# Editing a minibinder against a Myxococcales porin

Let's begin with the surface our binder covers. It belongs to a porin from a Myxococcales bacterium, possibly a single domain of that protein. An exposed strand edge runs through the site, flanked by aromatic side chains, methionines and loops carrying both kinds of charge. The structures here are models, and every verdict on binding comes from computation rather than experiment.

Here is the target: MTIAGVASGSGTDIPADNWRPTADVGYAVSMGEMRGKINTATVQLKLEYANDVRSSAGTIAIGNTISANGMLDPTTTTDISTLRAYRFWRPVWNIIGDGTNLACCAVGGAVAVFKA

And here is the 93-residue starting binder: GTVTIEIDIDNNEVEITAEYKDKDGNTTTITVKKPLKDANKPIYFPGDGNDPEFGSEITIIDDGDTITITPKRAGTDEEKTATVPRPKPRKHR

The binder's first strand pairs with the target's edge through backbone hydrogen bonds, from Gly109 to Lys115. In each trial we edit the binder and compare the result with the incumbent, the best design so far.

## Serine 56 to tyrosine, proline 71 to arginine

We change serine 56 to tyrosine and proline 71 to arginine, and the design ranks higher. The proline rested against the target's Met31. The arginine forms a salt bridge with the target's Glu33 and lies against its Met71 and Gly109. Position 56 has no steady contact before or after, so the arginine is the likelier contributor, though we haven't separated them. Both edits enter the incumbent.

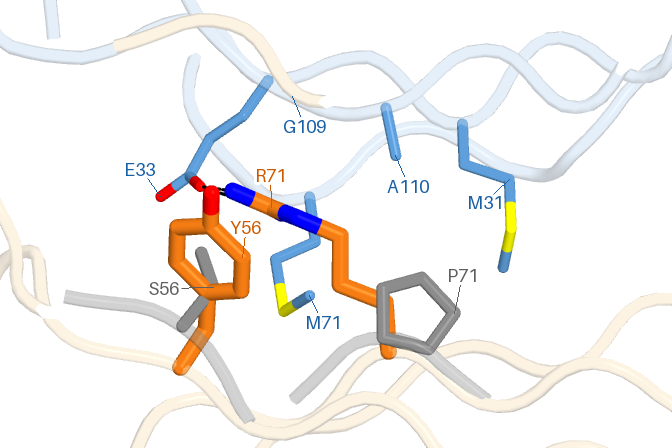
Proline 71 to arginine and serine 56 to tyrosine, with old side chains gray, new ones orange, and target residues including Met31, Glu33 and Met71 blue. Only one of the repeated predictions is pictured each time, with dashes for its possible hydrogen bonds; the text follows the consensus of the predictions, so the two can differ.

## Valine 3 to isoleucine, glutamate 15 to lysine

Valine 3 to isoleucine with glutamate 15 to lysine is expected to hurt. The isoleucine keeps the valine's backbone bonds and its contact with the target's Ala110. At position 15, however, a salt bridge to the target's Arg20 becomes a meeting of positive charges. That repulsion is the plausible cause, and we keep neither edit.

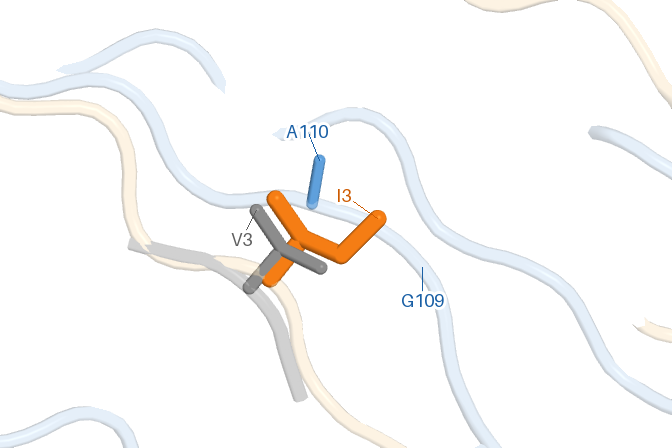
Valine 3 to isoleucine beside the target's Gly109 and Ala110.

## Glutamate 15 to aspartate, threonine 27 to leucine

Glutamate 15 to aspartate plus threonine 27 to leucine is predicted to be tolerated, with little change in rank. The shorter acid no longer bridges to the target's Arg20, and leucine gives up the hydrogen bond to its Asp17. So the lysine's problem was probably repulsion more than a missing bridge. The incumbent stays.

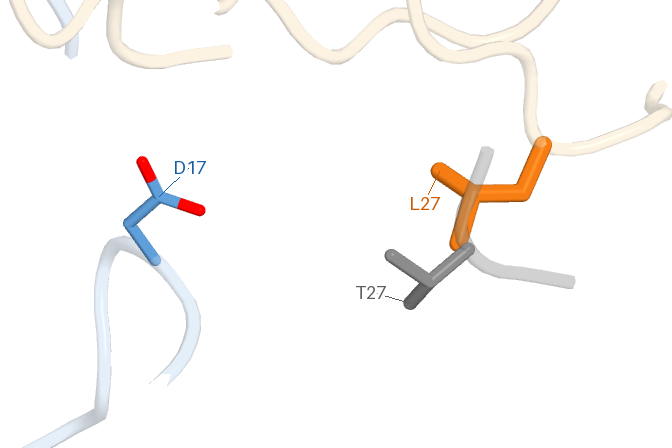
Threonine 27 to leucine near the target's Asp17.

## Threonine 2 to valine, threonine 29 to arginine

With threonine 2 to valine and threonine 29 to arginine, the ranking holds about level. Valine, shaped much like threonine, loses the hydrogen bond to the target's Trp93 but sits against that ring and Pro91. Arginine likewise trades a hydrogen bond to the target's Asn18 for simple contact. Neither bond looks essential, and neither edit is adopted.

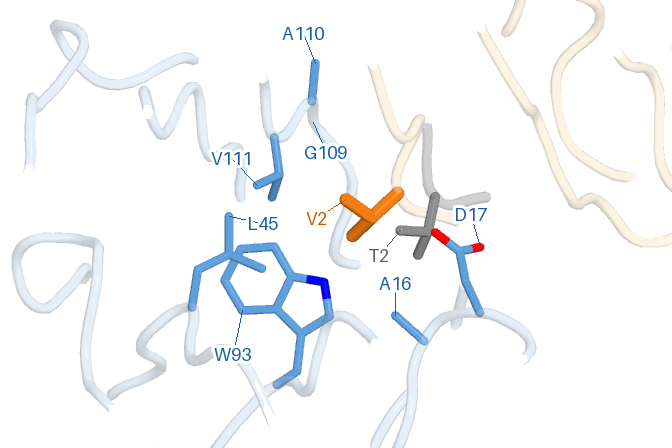
Threonine 2 to valine among target residues including Trp93, Ala110 and Val111.

## Isoleucine 5 to tryptophan, proline 87 to arginine

Next come isoleucine 5 to tryptophan and proline 87 to arginine, which rank lower. Tryptophan preserves the strand pairing and contact with the target's Ala112, but nearby binder Thr2 loses Pro91 and Trp93, perhaps displaced by the added bulk. Arginine gains hydrogen bonds to the target's terminal backbone while losing the proline's contact with Phe114. Either could be responsible, and both are dropped.

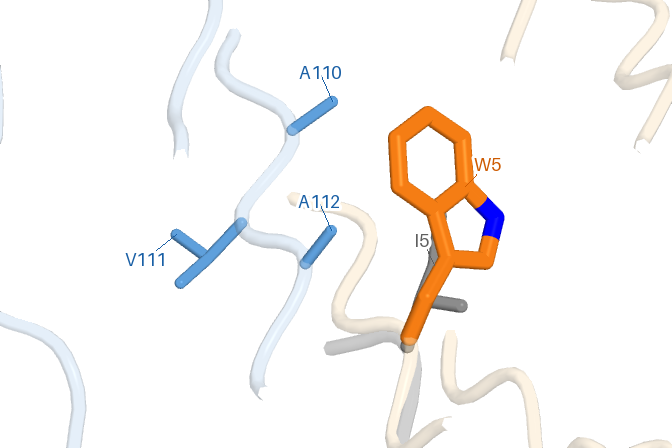
Isoleucine 5 to tryptophan beside the target's Ala110, Val111 and Ala112.

## Threonine 2 to serine, threonine 81 to lysine

Threonine 2 to serine together with threonine 81 to lysine is predicted to be damaging. Serine loses the target's Pro91 and Trp93, while position 81 only grazes the target either way. Since valine was tolerated at position 2, we can infer that a branched shape matters more there than a hydroxyl. We keep the incumbent.

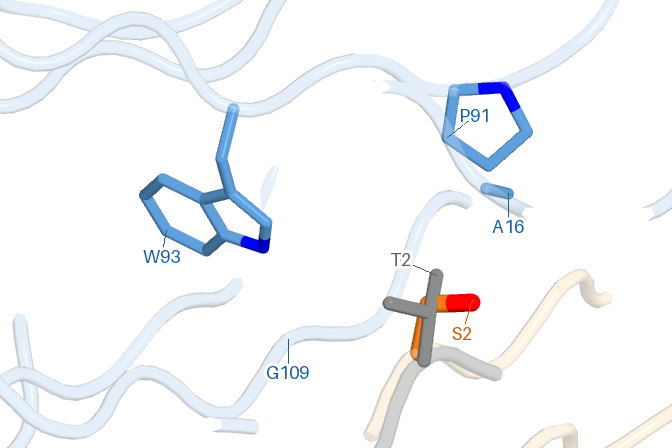
Threonine 2 to serine with the target's Ala16, Pro91, Trp93 and Gly109.

## Threonine 17 to valine, threonine 27 to valine

Changing threonine 17 to valine and threonine 27 to valine leaves the rank essentially unchanged. Without their hydroxyls, these positions lose hydrogen bonds to the target's Arg20 and Asp17, respectively. Again, polar contacts from this flank of the binder seem dispensable. With no gain, the incumbent stands.

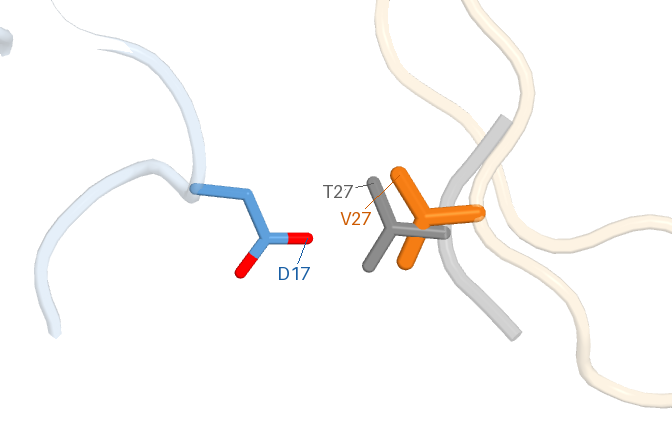
Threonine 27 to valine near the target's Asp17.

## Glutamate 6 to glutamine, lysine 72 to isoleucine

The design ranks lower after glutamate 6 to glutamine and lysine 72 to isoleucine. Glutamine still touches the target's Trp89, but the salt bridge to Arg20 becomes a neutral hydrogen bond, and the contact with Lys115 goes. The lysine was scarcely at the interface, so suspicion falls on the lost negative charge. Neither edit survives.

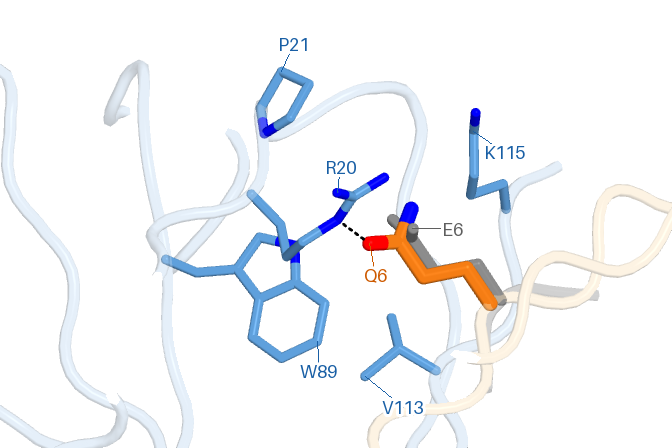
Glutamate 6 to glutamine among target residues including Arg20, Trp89 and Lys115.

## Arginine 71 to glutamate, arginine 90 to tyrosine

Arginine 71 to glutamate and arginine 90 to tyrosine are together expected to hurt. Glutamate still touches the target's methionines but cannot bridge to Glu33. Tyrosine abandons the target's Asp24 and Ala116 for Arg84. Each edit removes a positive partner from a target acid, so we can't apportion the loss. Both arginines stay.

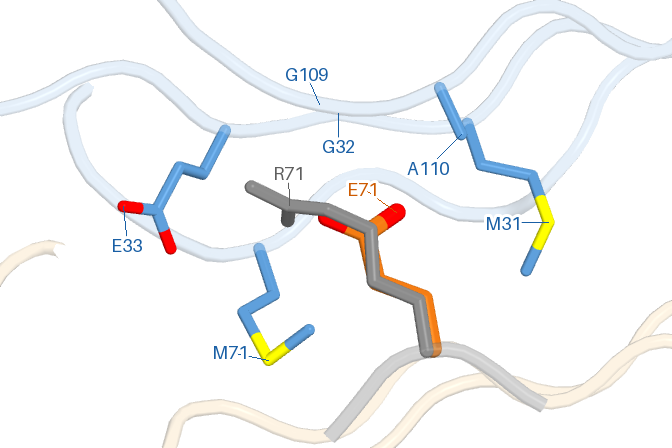
Arginine 71 to glutamate with target residues including Met31, Glu33 and Met71.

## Valine 3 to isoleucine, isoleucine 9 to threonine

Now we pair valine 3 to isoleucine with isoleucine 9 to threonine, and the result is predicted to be advantageous. Position 3 keeps the same contacts along the target's edge, and position 9 goes from brushing its Lys115 to no steady contact. The contacts don't explain the gain, but it strengthens the case against lysine 15 in the earlier pairing. Both edits carry forward.

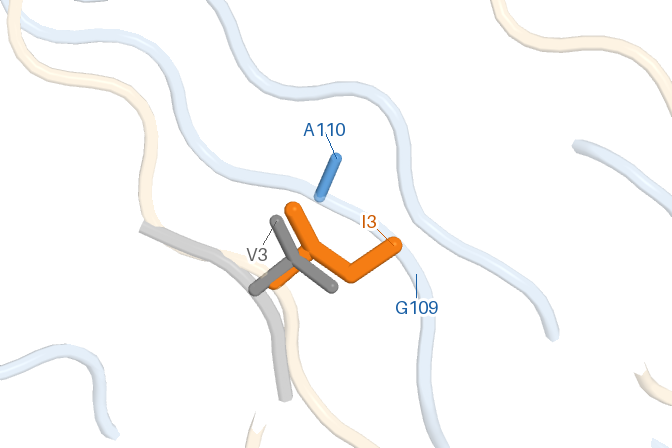
Valine 3 to isoleucine next to the target's Gly109 and Ala110.

## Proline 87 to tyrosine, arginine 90 to asparagine

Proline 87 to tyrosine with arginine 90 to asparagine ranks about even with the incumbent. Tyrosine retains the target's Tyr27 and Phe114, covers more surface, and hydrogen bonds to its Asp24 and Arg84. Asparagine lets go of the target, including the Asp24 salt bridge. A gain may be cancelling a loss, or both may matter little. We adopt neither.

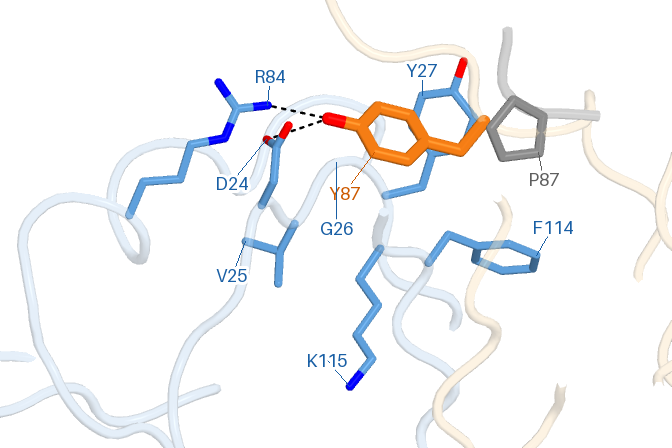
Proline 87 to tyrosine with target residues including Asp24, Tyr27, Arg84 and Phe114.

## Glutamate 6 to asparagine, proline 87 to alanine

Glutamate 6 to asparagine plus proline 87 to alanine ranks far lower. Short, neutral asparagine loses the target's Arg20 and Trp89. Alanine hardly reaches its Tyr27 and leaves Phe114 altogether. The large drop may reflect two separate patches loosening at once, and both edits are discarded.

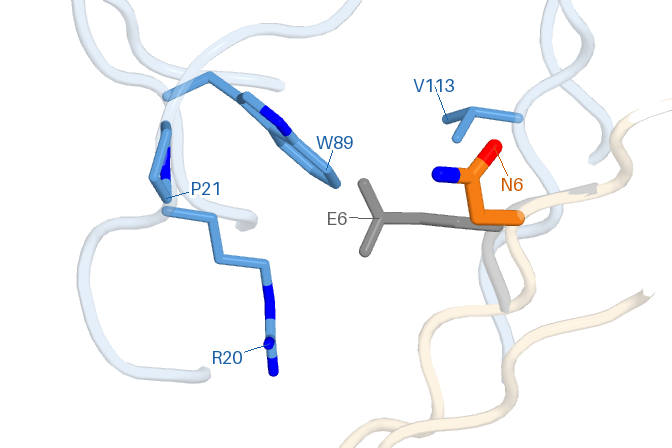
Glutamate 6 to asparagine with the target's Arg20, Pro21, Trp89 and Val113.

## Glycine 1 to serine, aspartate 8 to proline

Glycine 1 to serine and aspartate 8 to proline are predicted to be damaging as a pair. Serine preserves the backbone bond to the target's Gly109, while proline nearly loses the aspartate's contact with Lys115. Proline has no charge and no backbone hydrogen to donate, so it may suit this end of the paired strand poorly. The incumbent is unchanged.

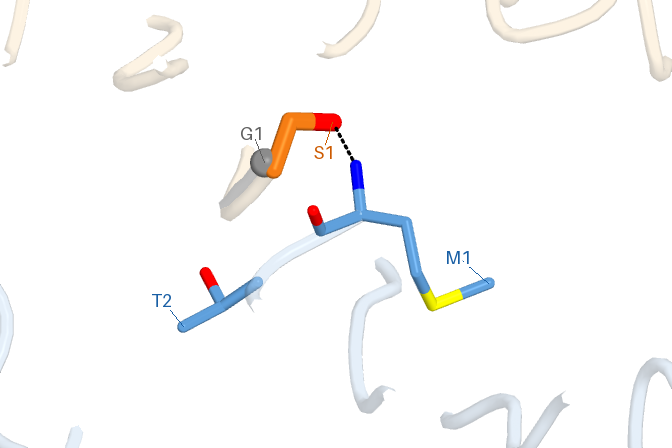
Glycine 1 to serine near the target's Met1 and Thr2.

## Glutamate 19 to alanine, isoleucine 67 to alanine

Trimming glutamate 19 to alanine and isoleucine 67 to alanine is expected to hurt. Position 19 sheds a charge clash with the target's Asp17, but also its hydrogen bonds to that loop. Alanine 67 still touches the target's Phe114, with a much smaller side chain. Lost bonds or thinner hydrophobic packing could explain it, and we keep neither edit.

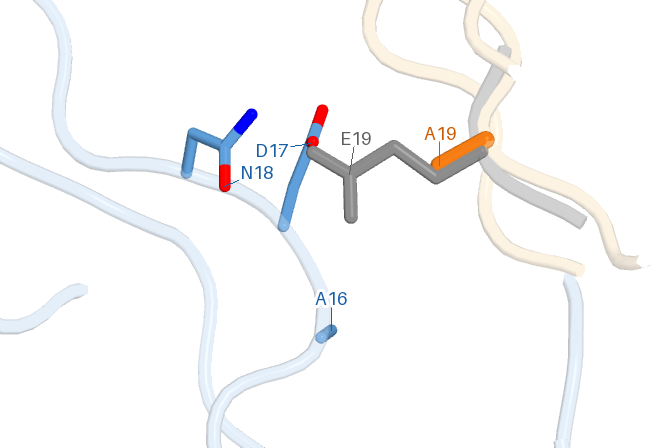
Glutamate 19 to alanine beside the target's Ala16, Asp17 and Asn18.

## Glutamate 53 to aspartate, glycine 55 to serine

With glutamate 53 to aspartate and glycine 55 to serine, the design ranks higher. The glutamate only skimmed the target's Arg35, whereas the shorter aspartate forms a salt bridge with it. Serine makes no steady contact, but binder Phe54, between the edits, gains the target's Glu33 and Ala106. The loop seems better seated, possibly through both edits, and both join the incumbent.

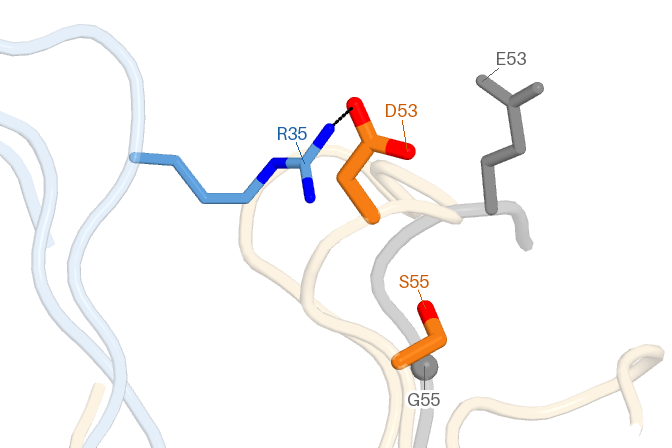
Glutamate 53 to aspartate and glycine 55 to serine near the target's Arg35, with the old binder laid onto the new pose.

## Isoleucine 69 to glutamate, arginine 73 to histidine

Isoleucine 69 to glutamate with arginine 73 to histidine is predicted to be severely damaging. The glutamate remains against the target's Met31 and Phe114, placing a charge on a nonpolar patch, which is usually costly. Histidine reduces a salt bridge with the target's Glu33 to a hydrogen bond. Both could contribute, and neither is kept.

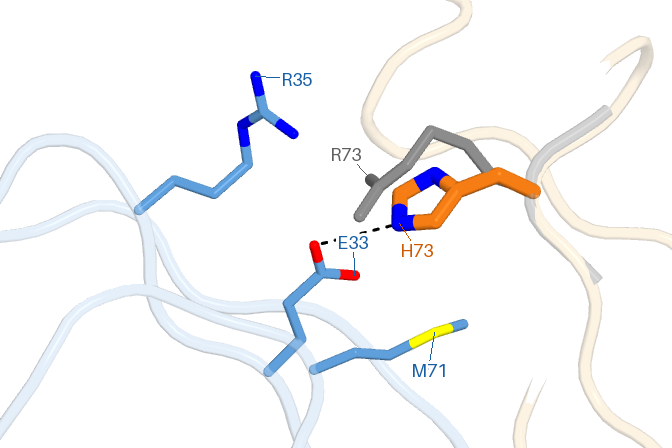
Arginine 73 to histidine with the target's Glu33, Arg35 and Met71.

## Threonine 2 to serine, threonine 4 to valine

Threonine 2 to serine, this time with threonine 4 to valine, ranks lower. Serine again loses the target's Trp93. Valine keeps its Arg20 and Trp89 but forfeits a hydrogen bond to Asp17. Serine 2 is common to two losing pairs, which points toward it without clearing the valine. The incumbent holds.

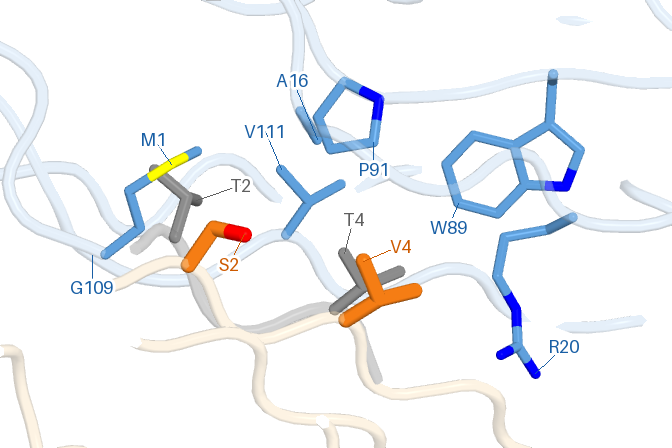
Threonine 4 to valine and threonine 2 to serine with target residues including Ala16, Arg20, Trp89 and Pro91.

## The resulting design

Our overall best carries Ile3, Thr9, Asp53, Ser55, Tyr56 and Arg71. It ranks far higher than the start, and its interface is predicted with confidence.

Here is its sequence: GTITIEIDTDNNEVEITAEYKDKDGNTTTITVKKPLKDANKPIYFPGDGNDPDFSYEITIIDDGDTITITRKRAGTDEEKTATVPRPKPRKHR

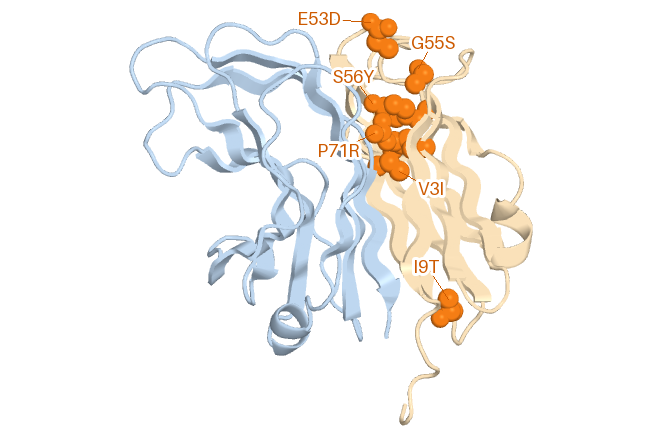
The final complex, with the target pale blue, the binder pale orange, and side chains that differ from the start as orange spheres.

## What this target wants

Remember that edits came in pairs, so preferences at single positions are inferences. The predictions favor a strand paired with the target's Gly109 to Lys115, with branched hydrophobic side chains at binder positions 3, 5 and 7, and threonine or valine at position 2. They favor covering the target's Phe114 and Met31 with nonpolar residues such as binder Ile67 and Ile69, and a ring, proline or tyrosine, at position 87 against the target's Tyr27.

They also favor matched charges. Binder Glu6 meets the target's Arg20, Asp8 meets Lys115, and Asp53 meets Arg35. Binder Arg71 and Arg73 bridge to the target's Glu33, where Phe54 and Tyr56 also make contact in the final model. Individual hydrogen bonds from binder positions 17, 27 and 29 appear negotiable.

Finally, the predictions argue against a positive charge facing the target's Arg20, an acid on its Met31 and Phe114 patch, and removing the charge at binder positions 6, 71 or 73. Be wary, too, of tryptophan or proline in the pairing strand, and of shrinking the side chains at binder positions 2, 67 and 87.